Recognition of a Paenibacillus DinB-like protein by a helical minibinder

The target was a DinB-like domain-containing protein from Paenibacillus, and the sequence used may represent one domain of it. Its binding site combined parts of helices, short strands and the loops between them.

Target sequence: MEKRSIDRLEGFVQAIPAKIEQLGCEHMRVPRSEGKWSRLQILGHLCDSAIHNLIRFIDAQHTSGRYTVTSYNQDAWVVAQRYETASVEEVLALWESVNLSILRVISSIPEESLSSSQVLLPDGEIRTLLWLVDDYVEHLNHHLRQILDVD

The starting binder had 71 residues and three helices: VLTPEDWDAIEARAERHLREAERMRREGISPRAAEQEERLRIFLRRLREGRAAGGTTVDEESKALVRGMRQ

Backbone model:
């Protein structure tokens, strides 16, 4: 399970930069519809998601008992980062770099720790650290499909 | 089965997030802030009611209210 998610994430990091570069700056910045994030803002949100999950993947390994996962204000992050006017190249570089860090971290987690470390989600679900890794990659896939217009 | 500590943690984090959503609505930072605020208020009410009734888990309707906010 985690090896499958590691392989998926590695594949995304290798393939996605070129696909986003092919879309071009204008396409990335165009609003998708009223009140919706542009593709560039979605990519930025994926950077913010990666940052929060990198912290979780590290901290959960060093927490006795259940690690409490907190929600965060996604809109406040997208605004504060100024993704709407940021360089596509710079946001893509951030996305790639943070996900390479995640790959190093999750590839190093002992298999026993993935299944035995527990996380408490904001909704009250108790899951394994493995589940949280899989959920991160699923969320990443969901938004990459939105950016690339793949349904 | 949630422990008393688990219930406390869920409640405390939701309260913090609610206060942040209220601030964002007042400051006009996000068009989604009002909806997020409403969902968090309902979540907290249901969470407290379920705990007081001796519940051992958060019900599925309550979970749906905050789904996605951590991603």

On the target, one side of the site ran from Arg66 through Thr70 and Ser71 to a helix bearing Gln74, Asp75 and Val79. Another part, from Leu120 to Arg127, mixed hydrophobic and charged side chains, and Asp135 and His139 lay on a further helix. Each variant carried one substitution and was compared with the parent, the best design up to that point. All structures and effects on binding were computed, and none was measured.

H17A, in the binder's first helix, produced a large increase in predicted affinity. His17 had formed a hydrogen bond with the target's Ser71, which alanine scarcely reached. The binder's Met24 also lost its packing against Asn73 and Asp75, and its Met69 lost a backbone hydrogen bond with Tyr72. These losses do not explain the gain, although the small, helix-favoring alanine may have let the helix sit more comfortably than the bulky imidazole had. This variant became the parent.

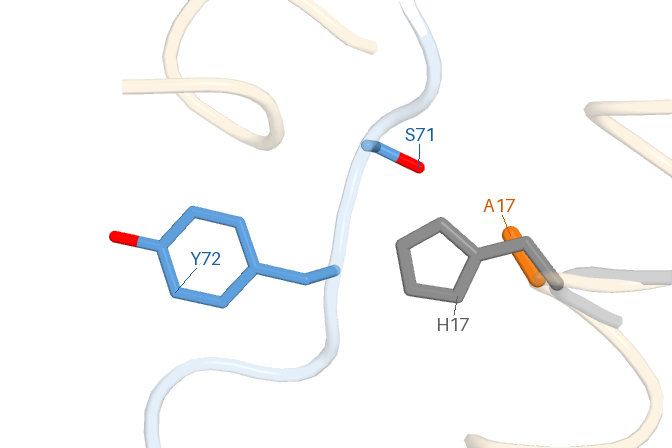
H17A beside the target's Ser71 and Tyr72, with the old side chain in gray, the new one in orange and target residues in blue. In every panel, a dashed line is a polar contact in that particular model; the description keeps to bonds found in a majority of the models.

With G68A, in the third helix, predicted affinity decreased sharply. The backbone hydrogen bond to the target's Gln74 survived, while the binder's Arg70 moved away from both Ser71 and the like-charged Arg56. Glycine can adopt backbone angles that are costly for other residues, so the added methyl group may have constrained the end of the chain. Gly68 was retained.

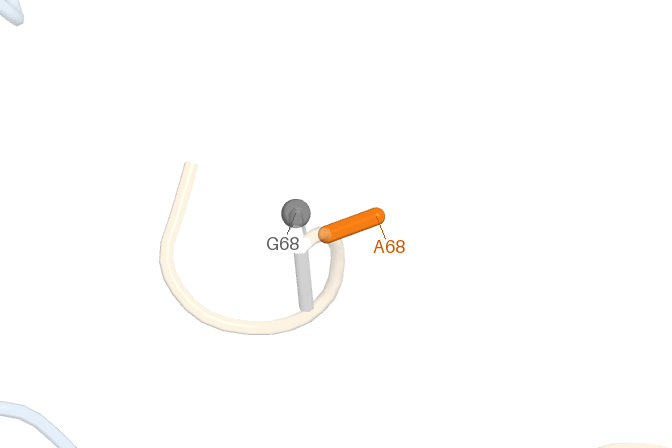
G68A, with no target residue near enough to be drawn.

L2R, near the binder's amino terminus, caused a large decrease in predicted affinity. Both leucine and arginine lay against the target's Ile126, and the variant even recovered the backbone bond between the binder's Met69 and Tyr72. The likely difference was in the quality of the contact: a branched hydrocarbon suits an isoleucine better than a flexible, charged side chain that must stay hydrated. Leu2 was kept.

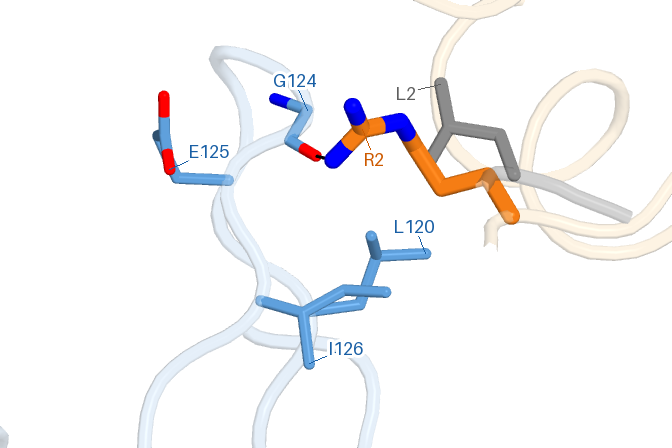
L2R near the target's Leu120, Gly124, Glu125 and Ile126.

Predicted affinity fell steeply on making Q71E at the binder's carboxyl terminus. Gln71 had hydrogen-bonded to the target's Asp135 and, through its backbone, to Ser49 and Tyr72. Glutamate kept the packing against His139 but exchanged those bonds for a backbone bond to Gln74. Elsewhere, the binder's Gly68 and Arg70 lost backbone bonds, and its Arg13 switched from Thr70 to the target's backbone. A carboxylate cannot donate a hydrogen bond as an amide does, and repulsion from Asp135 may have prompted the rearrangement. The parent was unchanged.

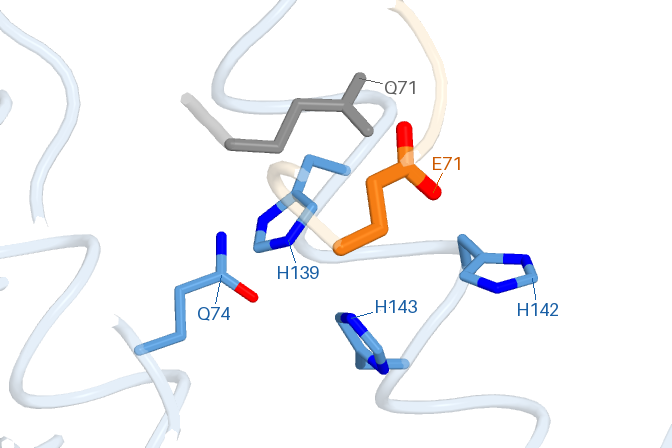
Q71E, with the old binder laid onto the new pose, near the target's Gln74, His139, His142 and His143.

I29G, in the loop after the first helix, left predicted affinity about the same. Ile29 had rested on the target's Val79, and glycine all but abolished that contact. This hydrophobic pairing apparently contributed little, and the substitution was not carried forward.

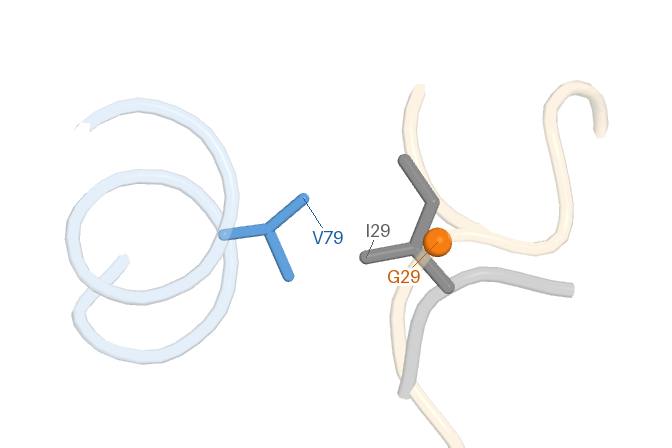
I29G beside the target's Val79.

R13N, in the first helix, increased predicted affinity by a wide margin. Arg13 had lain against the target's Thr68 and Thr70 and hydrogen-bonded to the latter. Asparagine still touched Thr70 and made hydrogen bonds to both the backbone and the side chain of Ser71. A short amide, able to donate and accept, plausibly matched this polar loop better than a long, mobile arginine. The binder also gained packing of Ala9 on Thr68, Met24 on Asp75 and Val66 on Pro122, while its Gly68 and Arg70 lost backbone bonds and Arg70 left the vicinity of Arg56. The design with H17A and R13N became the parent.

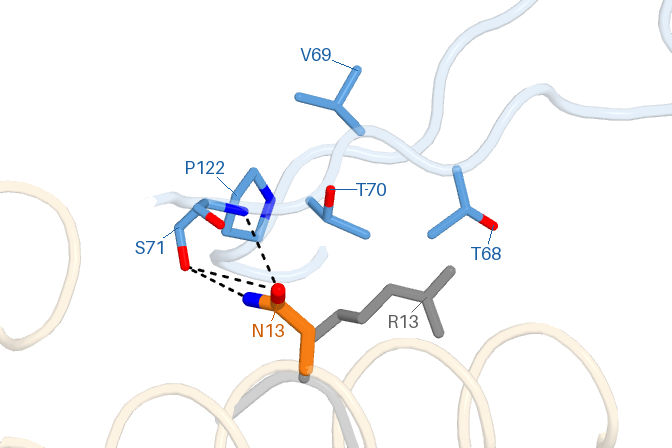
R13N among the target's Thr68, Val69, Thr70, Ser71 and Pro122.

K63R, in the third helix, made no appreciable difference to predicted affinity. Arginine packed against the target's Asp123 and Glu125 as lysine had, but lacked the salt bridge to Glu125. The binder's Ala9 lost its contact with Thr68, and two like-charge approaches, binder Glu60 to Glu125 and binder Arg67 to Arg127, disappeared. Losses and relief may have balanced, and Lys63 stayed.

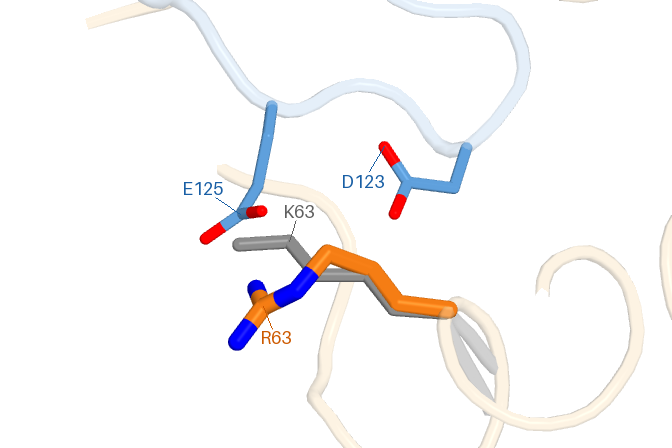
K63R beside the target's Asp123 and Glu125.

After E20F, in the first helix, predicted affinity was essentially unchanged. Glu20 had only grazed the target's Tyr72 and Asn73, whereas phenylalanine packed against Asn73 and Ala76. The binder's Met24 meanwhile lost contact with Asp75, so the ring may merely have traded one modest contact for another. It was not adopted.

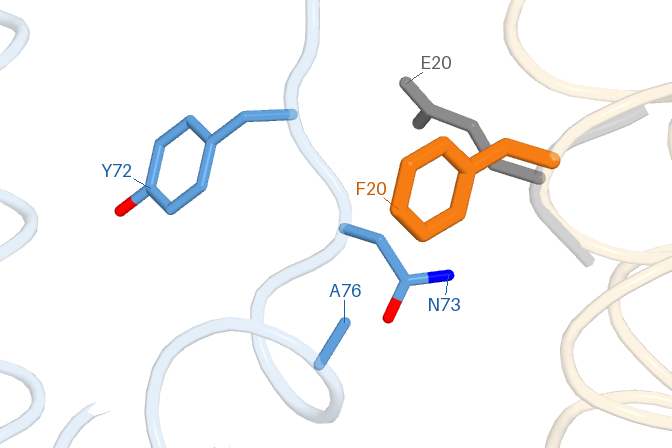
E20F near the target's Tyr72, Asn73 and Ala76.

R32N, in the second helix, had little effect on predicted affinity. Arg32 had packed against the target's Asp75 and formed a salt bridge with it, and asparagine offered a neutral hydrogen bond instead. The positive charge seemed dispensable, but the parent kept its arginine.

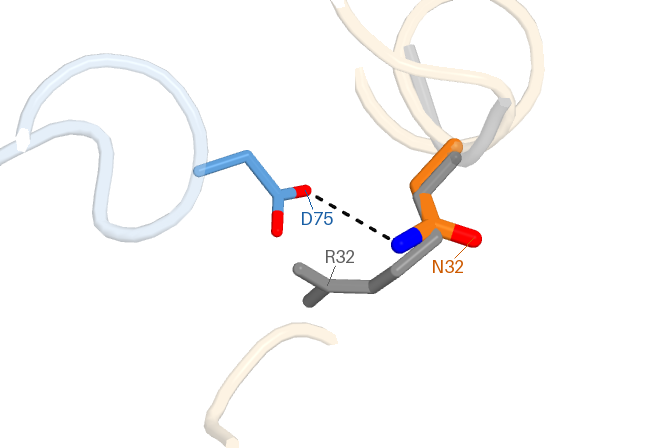
R32N beside the target's Asp75.

Predicted affinity held roughly level with R70D, in the binder's terminal loop. Arg70 had formed a salt bridge with the target's Asp135 and packed against His139. Aspartate did neither and only brushed Gln74. The contacts do not explain why this charge reversal was tolerated, though a mobile tail may have let the carboxylate avoid Asp135. Arg70 was retained.

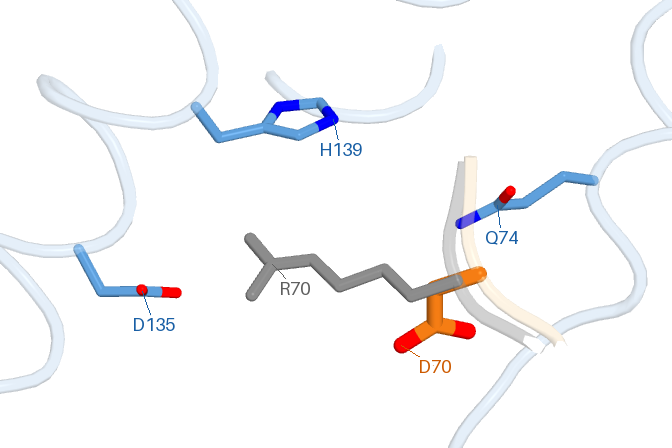
R70D with the target's Gln74, Asp135 and His139.

R32T gave about the same predicted affinity as the parent. Threonine replaced the salt bridge to the target's Asp75 with a hydrogen bond, and the binder's Met24 slipped off that aspartate. A hydroxyl thus served about as well as an amide or a guanidinium group, and no change was adopted.

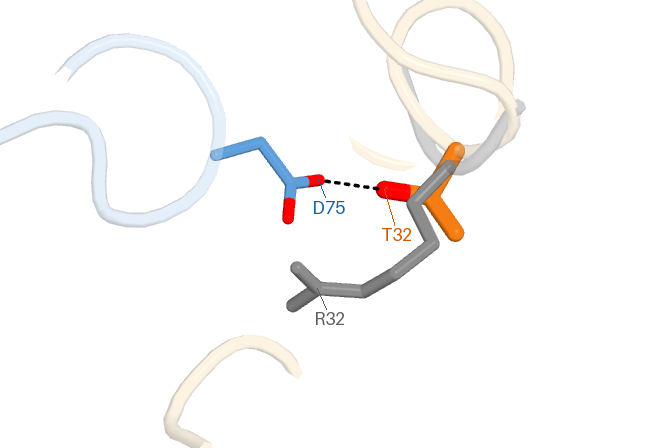
R32T beside the target's Asp75.

I29L neither increased nor decreased predicted affinity to any notable degree. Leucine made only marginal contact with the target's Val79, where isoleucine had packed, while the binder's Glu20 gained contact with Asn73 and its Arg32 bonded to the backbone of Gly35. Like the glycine variant, this suggested that little depended on Val79. Ile29 stayed.

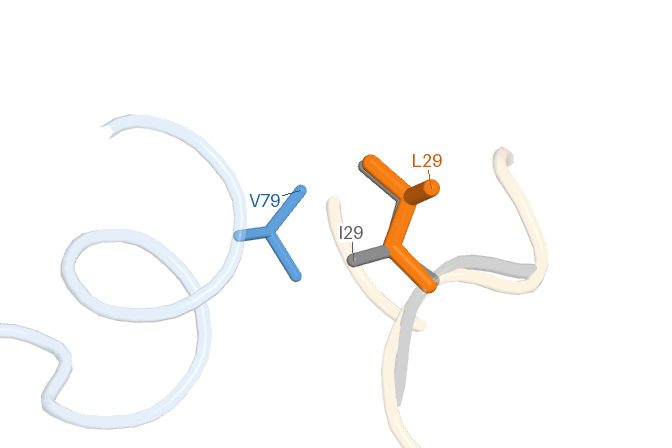
I29L beside the target's Val79.

With R32M, predicted affinity remained close to that of the parent. Methionine hardly touched the target's Asp75, and no hydrogen bond replaced the salt bridge. This implied that the bonds made by asparagine and threonine had not been needed either, perhaps because water could satisfy the aspartate equally well. Arg32 was kept.

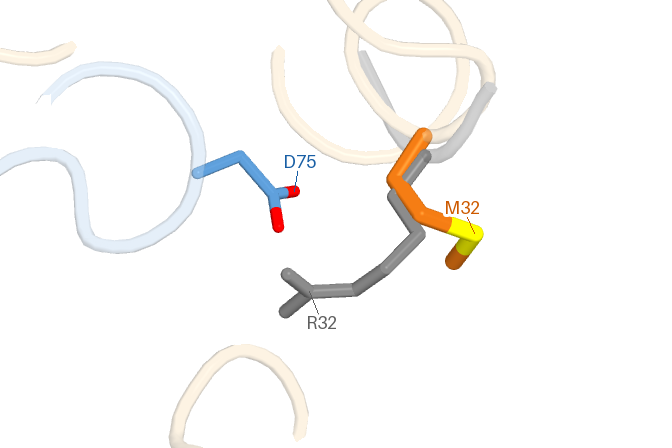
R32M beside the target's Asp75.

S30N, in the loop before the second helix, brought no real change in predicted affinity. Asparagine reproduced serine's hydrogen bond and packing with the target's Asp75, although the binder's Met24 lost its contact there. The two small polar residues appeared interchangeable, and serine was retained.

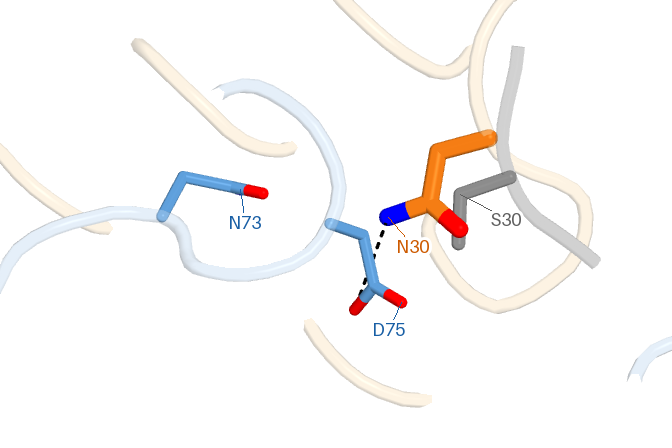
S30N near the target's Asn73 and Asp75.

R70N left predicted affinity much as it was. Asparagine gave up arginine's contacts with the target's Asp135 and His139, packing instead against Val69 and Pro122 and making a backbone bond to Arg56. The binder's Arg32, Gly68 and Met69 gained hydrogen bonds, while Ala9 and Val66 lost packing and Arg67 lost its salt bridge to Asp123. The tail seemed to have several comparable arrangements, and the parent stood.

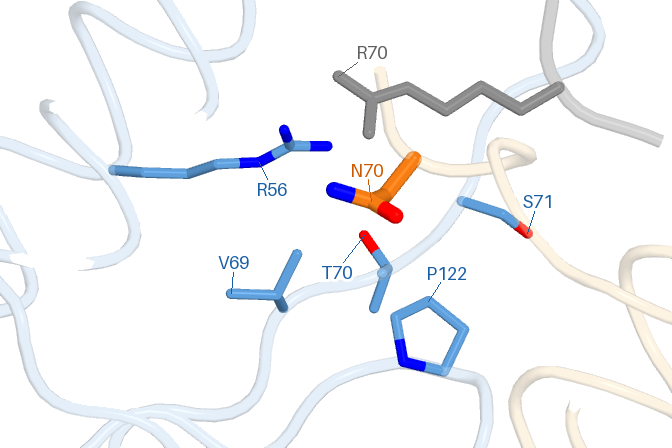
R70N, with the old binder laid onto the new pose, near the target's Arg56, Val69, Thr70, Ser71 and Pro122.

For M24A, in the first helix, predicted affinity was little altered. Met24 had packed against the target's Asp75 and Ala76, whereas alanine barely reached Asn73. The binder's Ile29 picked up a contact with Asp75, which may have compensated. The substitution was not kept.

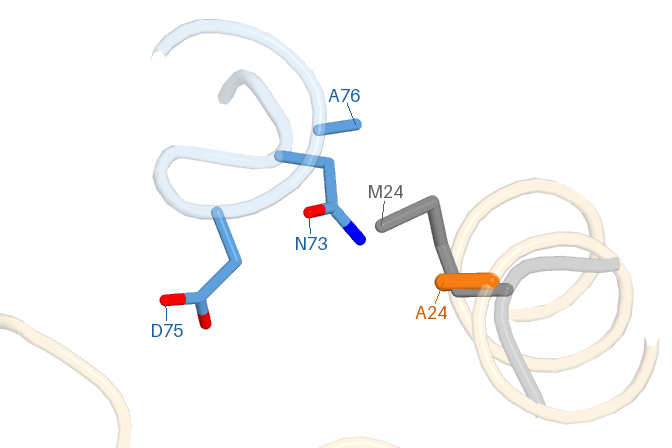
M24A near the target's Asn73, Asp75 and Ala76.

The best design overall carried H17A and R13N, with a confidently modelled interface and a predicted affinity far above that of the starting binder.

Final sequence: VLTPEDWDAIEANAERALREAERMRREGISPRAAEQEERLRIFLRRLREGRAAGGTTVDEESKALVRGMRQ

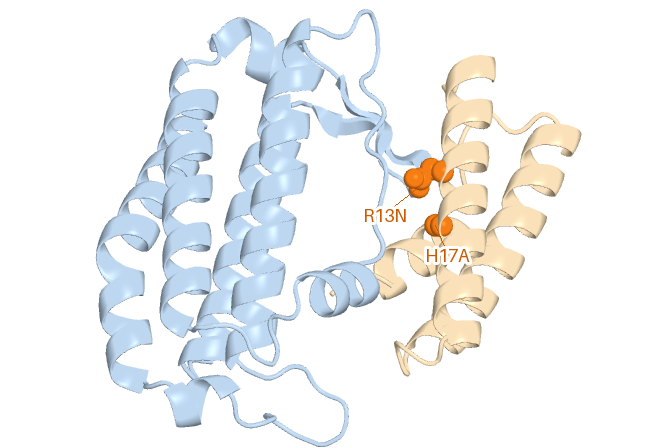
The final complex, with the target in pale blue, the binder in pale orange and the side chains that differ from the start as orange spheres.

Against this target, the predictions favored short side chains facing the Thr70 and Ser71 loop: asparagine at binder position 13 to hydrogen-bond with Ser71, and alanine rather than histidine at 17. They also favored a hydrophobic leucine at 2 against Ile126, glycine at 68 and a neutral glutamine at 71, near Gln74 and His139. Arginine at 2, alanine at 68 and glutamate at 71 were the choices to avoid, each having been tested before Asn13 was introduced. The binder's Asp6, Ile10, Phe43, Val66 and Arg67 also contacted the target, chiefly along its Leu120 to Glu125 segment, but were never varied.

Binder positions 20, 24, 29, 30 and 32, facing the target from Asn73 to Val79, tolerated every single substitution tried, as did 63 and 70. Neither an added aromatic ring at 20 nor the individual salt bridges at 32, 63 and 70 made much net difference to predicted affinity.